Designing an antibody against leucyl/phenylalanyl-tRNA--protein transferase

How can an antibody cover a surface where hydrophobic side chains lie among charges of both signs? Covering nonpolar atoms usually helps, but each polar group stripped of water needs a new partner. That is the problem at this site on leucyl/phenylalanyl-tRNA--protein transferase (aat) from Deinococcus radiodurans.

Target sequence: MLAHMPAARTFLQHPDPLTREIAEGYAGGSFLMDNGDGLRWYGVPGRALVPLTEDAGLHVARRMRRELKHFRPSVDLAFDEVIAGCRGHLPGSPERDGEWISDELVEIYQHLHTTGLAHSFEVWQGDELAGGVLGLALGGAFIAESKFHRLTNGSKAALIHLAEHLDRQGFALLDAQIQNPHLATLGVYEVTDKEYRRLLRRALALDVEL

Starting antibody Fv: VH: QVQLQESGPGLVKPSQTLSLTCSFSGFSLSTEGVGVGWIRQPSGKGLEWLAYIYWDDDKSYNPSLKSRLTISKDTSKNQVSLKITSVTAADTAVYFCARDTYYDFRGWYEFDYWGQGTLVTVSS VL: DIQMTQSTSSLSASVGDRVTITCRASQGISNYLSWYQQKPGKAVKLLIYAASTLQSGVPSRFSGSGSGTDYTLTISSLQQEDFATYFCQQYYRYPWTFGQGTKLEIK

Co-folded model of the target and the binder:
Amino acid sequence: MLAHMPAARTFLQHPDPLTREIAEGYAGGSFLMDNGDGLRWYGVPGRALVPLTEDAGLHVARRMRRELKHFRPSVDLAFDEVIAGCRGHLPGSPERDGEWISDELVEIYQHLHTTGLAHSFEVWQGDELAGGVLGLALGGAFIAESKFHRLTNGSKAALIHLAEHLDRQGFALLDAQIQNPHLATLGVYEVTDKEYRRLLRRALALDVEL
Amino acid sequence: QVQLQESGPGLVKPSQTLSLTCSFSGFSLSTEGVGVGWIRQPSGKGLEWLAYIYWDDDKSYNPSLKSRLTISKDTSKNQVSLKITSVTAADTAVYFCARDTYYDFRGWYEFDYWGQGTLVTVSS
Amino acid sequence: DIQMTQSTSSLSASVGDRVTITCRASQGISNYLSWYQQKPGKAVKLLIYAASTLQSGVPSRFSGSGSGTDYTLTISSLQQEDFATYFCQQYYRYPWTFGQGTKLEIK
């Protein structure tokens, strides 16, 4: 028997019950938040997706393309710091209004990191963590849970570098959940919940790694 | 403390360009995730969003008005400007600027600080 | 676009009353809803975001509730300074849109 399994099936059949439960929720198109009244599963009728390439619609202004060279990307080098940054708790990061990443959810993300479902994507200037994205990698889908910056443009650079990294790795989806005016300027677009679940099923069948 | 204040001409003739300035303090548009938007309220009517501009000069416009709107910023002066071309009586309103802060994909975002508004009347 | 409807344009109430103001979205907005207070000549004030979370400095007599398409602002014991116009705003889907407002008047 081959030891390797497609990443989505690995988590949907994982021996750890929590990892399995979380993977099932995300595979069904839901996501977790704690908006002050406990941890809950959320769904949206319109799901925001980030194009992985400029040909697919990702808009990267010429000035931003030049600035990207100042940010060195990495994967899973600073997971705890990325979580802290996403909560506004990292020294030098802006304070955040309305925190949906509760202490309980931090413990869940830390656990999912040990089982390989949760990841951090970092960007650096020298030795300084400039920004990052916290997310889940489930087959060929990356669900971008949160992002932060410590240096100007750090979170924007992390998102763009992440999209390009995912494309190189053969991912099919970068999921930002909720559209907003700033994401729209980057070419982020919405699909219906039905179309999202169709795209997600196809992405979950892919055998790719972050 | 965060403060915003609108300034404008008070009176503008039809077909002219309306120019508005939002001056603010207590935050900077050089900070990633920070934006300033414009909202208006015609007399006795509801609020209508017009445009946003963010720290990275990315802009969004209300599609119904997009061809007439221009938003810009001067980060060193802590100012955001809005121009509306070819005004008519329908553009008579109180105009507000407000701060929007965006750091996350699904954080809670809202206009947390507003100016007091400035009345602009379009009359011949 | 998501349309926000406040079916009551004005309400009359007395100091000490419990008042509810409703807001309905044309589709589900997953609690991505804010409530604002507007008084003539004053800056608009954010009261509640995320449907139920009080903004810093807002008195505890204000509360928000609801889910899906139906949301409510409640003032548990009306004070003199609470006579104002209240409006909701969805920030779930671009473009962000506002309710028409509900004016709360002295009875």

Every structure and every effect on binding here is computed, not measured. Antibody residues carry H: for the heavy chain or L: for the light chain, and are numbered sequentially along each chain rather than by an antibody scheme. Residues without a prefix belong to the target. Each variant is compared with the parent sequence, the best design so far.

1. What happens with H:T101L, L:A50K and L:R93N? Of the old residues, only L:R93 in CDR-L3 steadily touches the target, forming a salt bridge with E190. Prediction: The variant is level with the parent sequence, which stays. L:N93 only grazes E190 and L:K50 only grazes N35, while L:Y49 gains a hydrogen bond to the G98 backbone. The lost bridge may be minor or compensated.

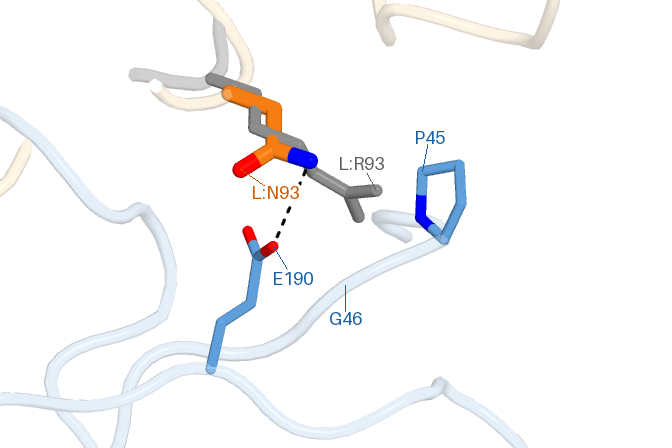
L:R93N is shown near P45, G46 and E190, with the old side chain gray, the new one orange and target residues blue. Each close-up shows one of several predicted models, with close polar atoms joined by dashes; the description keeps to bonds found in a majority of the models.

2. What do H:S30T, H:D56Y, H:D58H and H:D104M do together? H:S30 brushes T152. In CDR-H2, H:D56 and H:D58 both pair with K156, while H:D104 in CDR-H3 pairs with R96 and hydrogen-bonds to W100, S146 and the K147 backbone. Prediction: The set is computed to be unfavorable and is dropped. No reliable binding geometry emerges. Removing three carboxylates that face positive charges is a likely cause, though no swap is isolated.

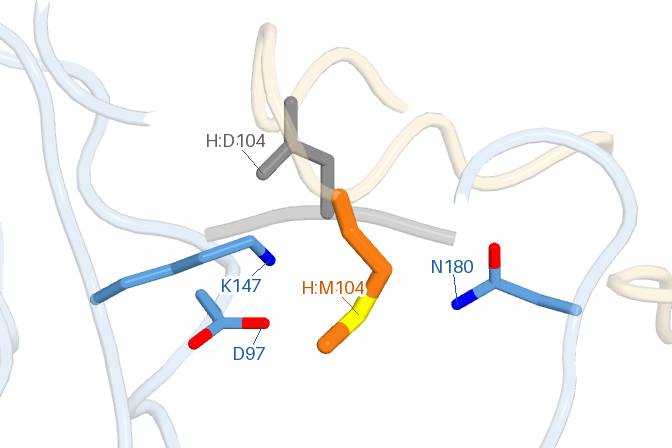
H:D104M is shown with D97, K147 and N180, the parent overlaid on the variant's pose.

3. How do H:T101L, H:Y102E, H:Y103W and L:R93S fare? In CDR-H3, H:T101 has no regular partner, H:Y102 lies against K147, N180, H182 and L183, and H:Y103 meets P94 and R96. L:R93 pairs with E190. Prediction: This variant comes out ahead and becomes the parent sequence. H:E102 hydrogen-bonds to N180, and H:W103 extends its packing to H149 while its backbone bonds to K147. H:L101 stays out of contact, and L:S93 gives up the salt bridge. A better CDR-H3 fit may explain the gain.

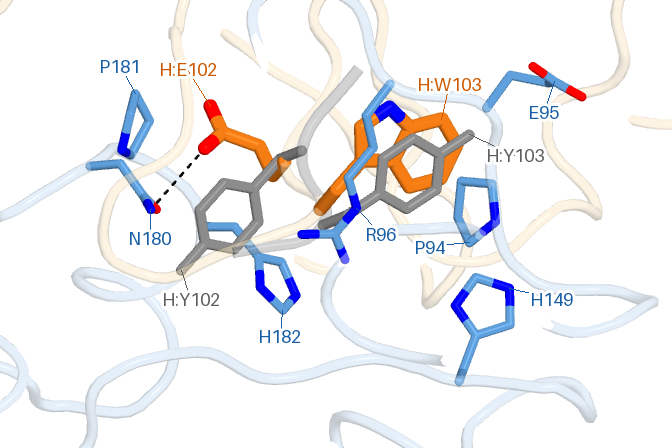
H:Y103W and H:Y102E appear with P94, R96, H149, N180 and H182.

4. What follows from H:K59H, H:R106H, L:Y32D and L:Y94K? H:K59 skims T185. H:R106 nestles against F31, M33 and W100, pairs with E145 and hydrogen-bonds to Q177. L:Y32 covers M33 and I178, and L:Y94 covers Q179 and P181. Prediction: The swaps are predicted to destabilize the complex greatly and are discarded. The antibody cannot be placed with confidence. Histidine probably lacks arginine's reach and charge, and the light-chain swaps put charges where aromatic rings meet largely nonpolar surface.

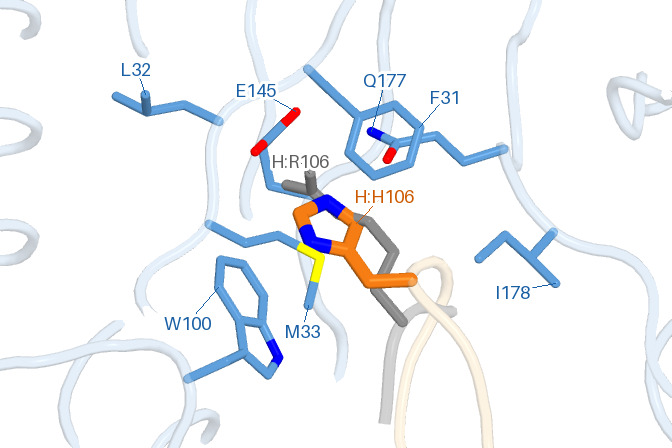
H:R106H is drawn among F31, M33, W100, E145 and Q177.

5. What about H:R106E with L:Y94Q? These replace the arginine paired with E145 and the tyrosine resting on Q179 and P181. Prediction: The pair scores far below the parent sequence, which is retained. Again the placement is uncertain. Glutamate would be expected to repel E145, but both variants that change H:R106 also change L:Y94, so their contributions cannot be separated.

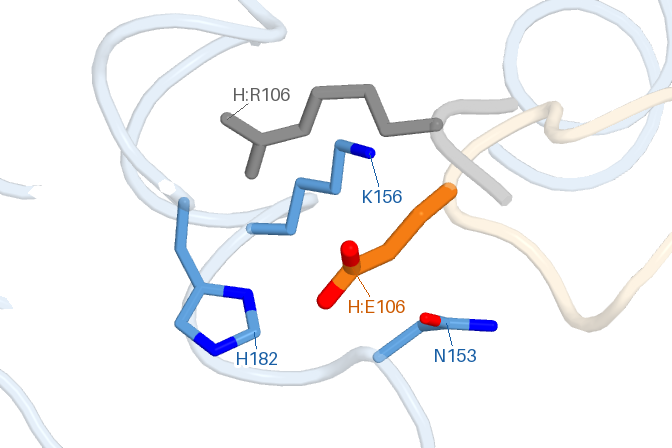
H:R106E is shown with N153, K156 and H182, the parent overlaid on the variant's pose.

6. How does the complex respond to H:L101K and H:W103Y? The leucine has no steady partner, while the tryptophan spans P94, R96 and H149. Prediction: The variant probably comes out behind and is not kept. H:K101 just reaches E95, H:Y103 meets R96 and the D97 backbone, and H:E102 loses N180. Reduced contact along this loop may be the cost.

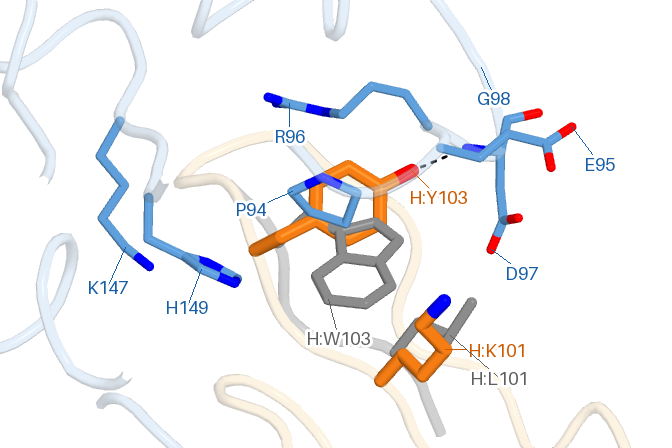
H:W103Y and H:L101K appear with P94, E95, R96, D97 and H149.

7. What if H:W103Y comes with H:E110K, L:A50K and L:S93N? The tryptophan still spans P94, R96 and H149, H:E110 and L:A50 make no lasting contact, and L:S93 grazes P45 and E190. Prediction: The combination is computed to be favorable, and all four swaps carry forward. H:K110 forms a salt bridge with D97, L:K50 in CDR-L2 rests on N35, and L:N93 hydrogen-bonds to E190. H:Y103 keeps R96. Since H:W103Y also occurs in variant 6, the accompanying swaps probably make the difference.

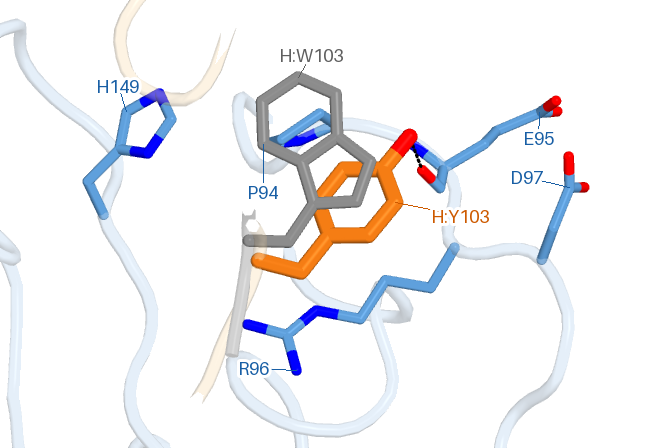
H:W103Y is drawn beside P94, E95, R96, D97 and H149.

8. What does H:G35Y do alone? This CDR-H1 glycine has no steady contact with the target. Prediction: It scores below the parent sequence, so glycine stays. The tyrosine finds no target partner either, and H:W108 loses its hydrogen bond to N35. Direct contacts do not explain the result, though the added bulk may displace neighboring loops.

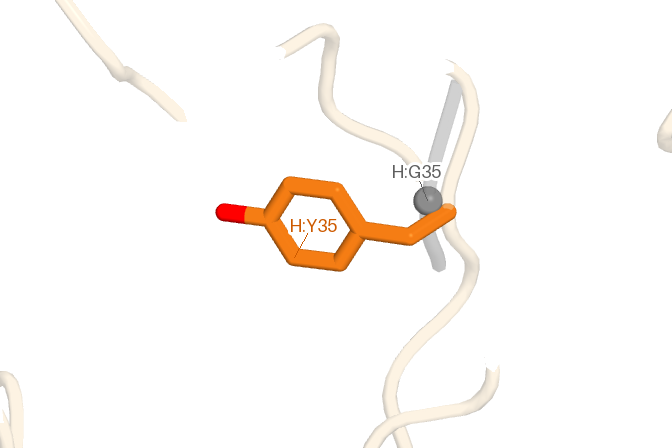
H:G35Y is shown with no target residue close enough to draw.

9. What difference does one methylene make in H:D58E? The CDR-H2 aspartate pairs with K156 and hydrogen-bonds to T185. Prediction: The swap is predicted to stabilize the complex and enters the parent sequence. Glutamate keeps the K156 bridge and still rests on T185, but now hydrogen-bonds to the target's histidine H59. Its extra reach probably lets one carboxylate serve both K156 and H59.

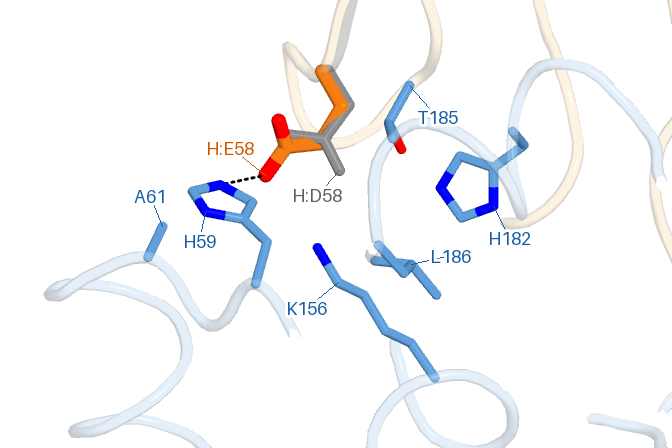
H:D58E appears with target residues H59, K156, H182 and T185.

10. Where do H:E58D, L:T53K and L:N93K lead? H:E58 links H59 and K156, L:T53 in CDR-L2 has no regular partner, and L:N93 hydrogen-bonds to E190 and the G46 backbone. Prediction: The variant comes out behind and is set aside. H:D58 trades H59 for a bond to T185, L:K53 skims N35 and G36, and L:K93 hardly reaches E190. Reversing the previous gain probably contributes, as may the lost light-chain hydrogen bonds.

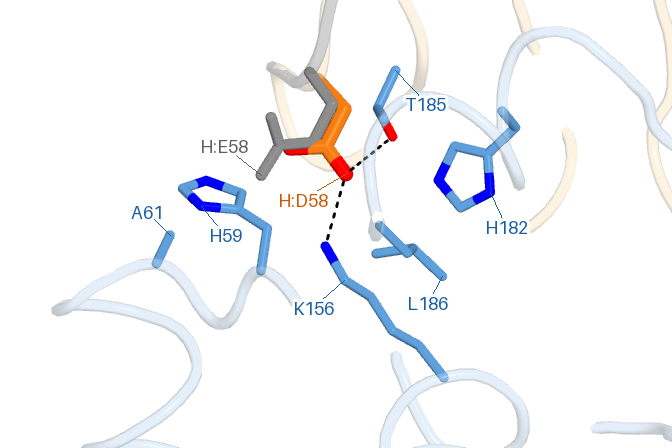
H:E58D is drawn with target residues H59, K156 and T185.

11. And if H:E58D is joined by H:W108Y and H:K110E? Besides the glutamate linking H59 and K156, these replace a tryptophan lying on N35 and G98 and a lysine paired with D97. Prediction: The set is computed to be strongly unfavorable, and the parent sequence stands. The H59 bond and the D97 bridge disappear, and H:Y108 makes no lasting contact. Losses at three places plausibly add up.

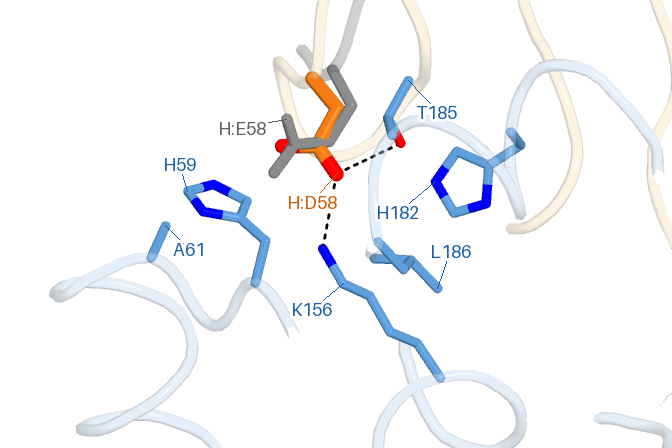
H:E58D is shown near target residues H59, A61, K156 and T185.

12. What comes of H:Y54M, H:E102H, H:Y103D, H:F105Y and L:Y94L? H:Y54 and L:Y94 both lie against P181, H:E102 bonds to N180, and H:Y103 touches P94. H:F105 occupies a pocket lined by A144, S146, K147, L159, A176 and L183. Prediction: The variant scores far below the parent sequence and is dropped. It yields no trustworthy structure of the complex. A hydroxyl in a largely nonpolar pocket could be costly, as could losing the rings around P181, but five simultaneous swaps leave the cause open.

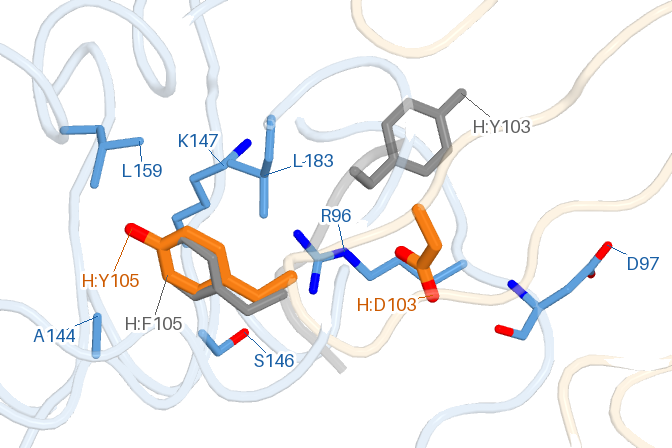
H:F105Y and H:Y103D appear with R96, A144, K147, L159 and L183.

13. How do H:Y109P, H:K110E, L:S30T, L:T53K and L:N93K combine? H:Y109 and L:T53 lack steady partners, H:K110 pairs with D97, L:S30 in CDR-L1 touches Y42, and L:N93 bonds to G46 and E190. Prediction: The variant comes out ahead and becomes the parent sequence. L:K93 forms a salt bridge with E190, L:K53 meets G98, and L:T30 stays on Y42. Neither H:P109 nor H:E110 holds the target, so the D97 bridge seems dispensable here. Proline may help shape CDR-H3. Both new lysines also occur in variant 10, so they do not guarantee a gain.

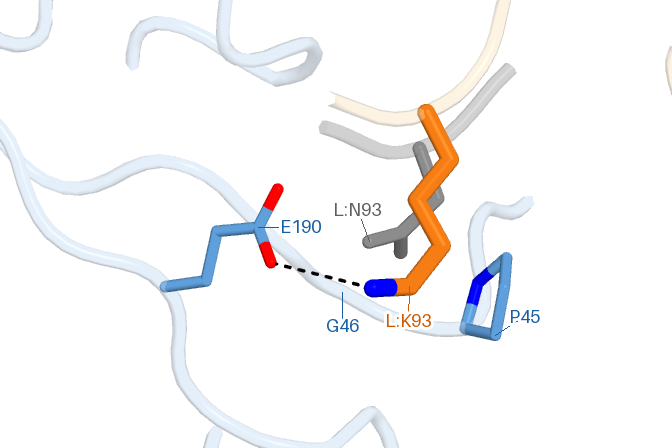
L:N93K is drawn beside P45, G46 and E190.

14. What is the effect of H:D100Y with L:T30S? The CDR-H3 aspartate brushes P181, and the threonine rests on Y42. Prediction: The pair is predicted to destabilize the complex and is not kept. H:Y100 bonds to N180 and covers P181, while L:S30 shifts to P45. However, H:W55, H:E102 and H:Y103 lose packing against K156, H182 and P94, respectively. The new ring may gain its contacts at its neighbors' expense.

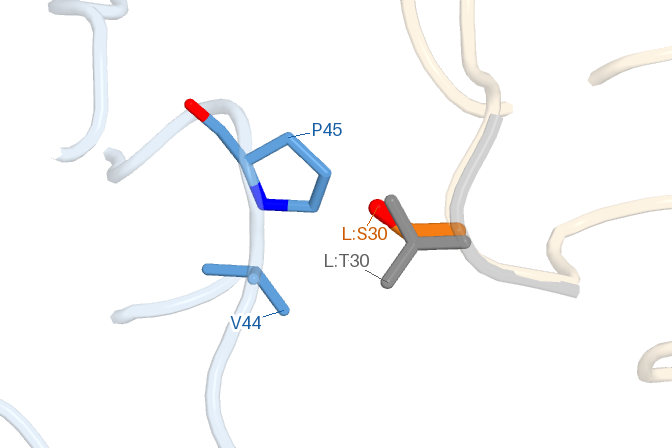
L:T30S is shown with V44 and P45, the parent overlaid on the variant's pose.

15. What does H:Y103E change? The tyrosine lies against P94 and H149, with its backbone bonded to R96. Prediction: It scores about even with the parent sequence, so tyrosine remains. Glutamate forms a salt bridge with R96, hydrogen-bonds to H149 and touches F148 and S155. The cost of stripping water from a carboxylate may cancel these gains.

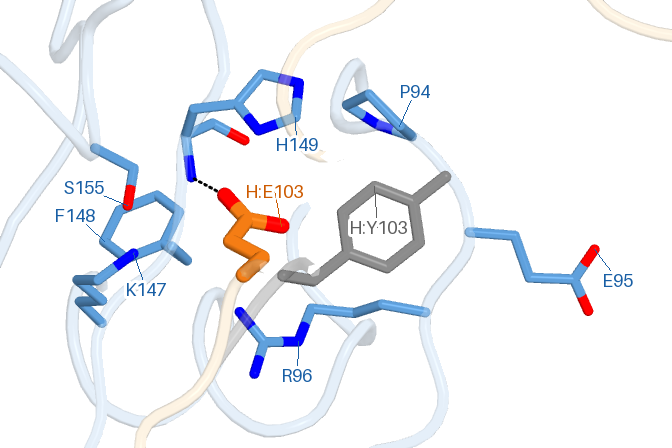
H:Y103E appears among P94, R96, F148, H149 and S155.

16. How do H:E58D, H:G107Y and L:T30S play out? H:E58 links H59 and K156, H:G107 in CDR-H3 has no regular partner, and L:T30 touches Y42. Prediction: The variant comes out far behind and is discarded. The H59 and Y42 contacts go, H:Y107 gains no steady contact, and H:W108 loses D97. Beyond the shorter acid, replacing glycine may strain the loop beside H:R106, although that swap is not tested alone.

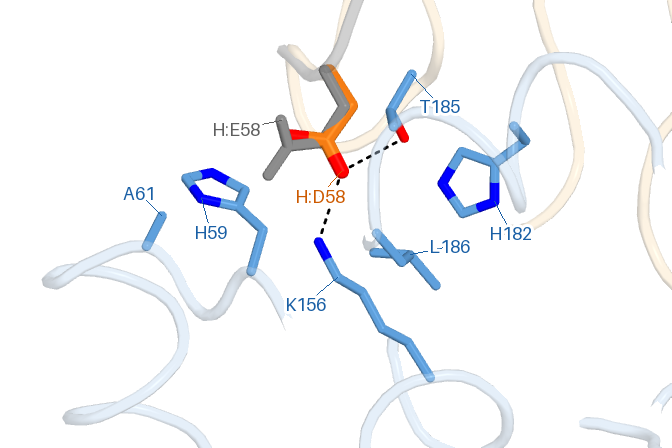
H:E58D is drawn near target residues H59, K156, T185 and L186.

17. What happens with L:K50R, which keeps the positive charge? The CDR-L2 lysine hydrogen-bonds to N35. Prediction: The swap is computed to be roughly neutral, and lysine stays. Arginine keeps N35 and adds a salt bridge with E99, while H:W55 and H:D56 lose packing against K156. These changes may offset each other.

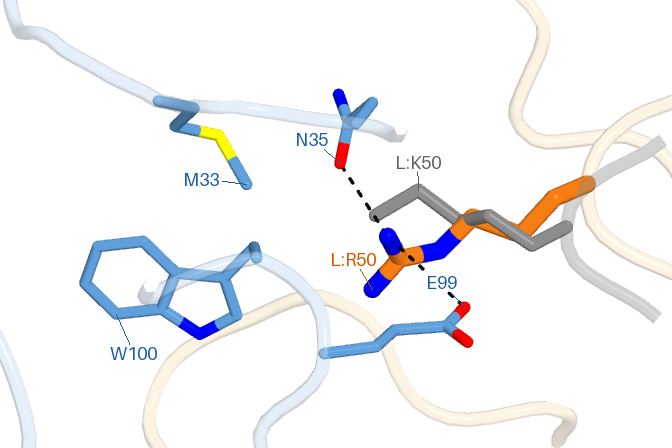
L:K50R is shown with M33, N35, E99 and W100.

The best design is variant 13, which comes out far ahead of the start in the prediction. Its net swaps are H:D58E, H:T101L, H:Y102E, H:Y109P, L:S30T, L:A50K, L:T53K and L:R93K.

Final sequence: VH: QVQLQESGPGLVKPSQTLSLTCSFSGFSLSTEGVGVGWIRQPSGKGLEWLAYIYWDDEKSYNPSLKSRLTISKDTSKNQVSLKITSVTAADTAVYFCARDLEYDFRGWPEFDYWGQGTLVTVSS VL: DIQMTQSTSSLSASVGDRVTITCRASQGITNYLSWYQQKPGKAVKLLIYKASKLQSGVPSRFSGSGSGTDYTLTISSLQQEDFATYFCQQYYKYPWTFGQGTKLEIK

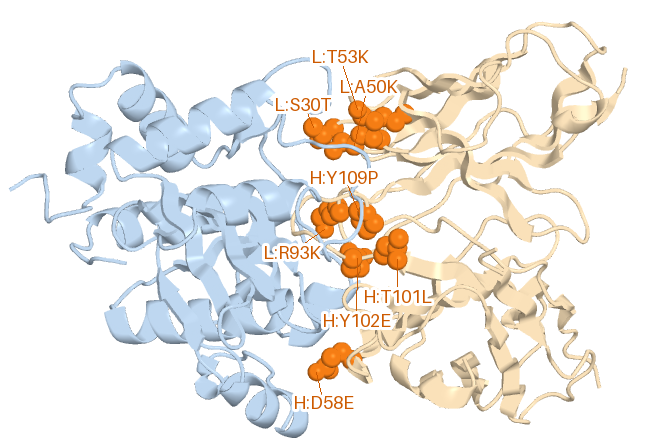
The whole final complex is shown with the target pale blue, the antibody pale orange and side chains that differ from the start as orange spheres.

What does this target want from a binder? The predictions favor a CDR-H3 with an acid at H:104 facing R96, a nonpolar ring at H:105 in the pocket by L159 and L183, and an arginine at H:106 reaching E145. Their importance is inferred from contacts and from combined swaps. H:E102 adds a bond to N180, and H:W108 covers the loop from D97 to E99.

Around this core, the predictions favor acids at H:56 and H:58 facing K156, with glutamate at H:58 the only gain traced to a single swap. H:E32 accepts backbone hydrogen bonds from N153 through K156, and the aromatic rings of H:Y52, H:Y54, L:Y94 and L:W96 surround P181. There is more freedom at H:103, which takes tyrosine or glutamate, and at L:50, which takes lysine or arginine.

The predictions argue against removing the central charge pairs, stripping the rings from around P181, or putting a bulky ring at H:35 and probably at H:100 or H:107. They give no automatic reward for an extra salt bridge, so each new contact should be weighed against what its neighbors lose.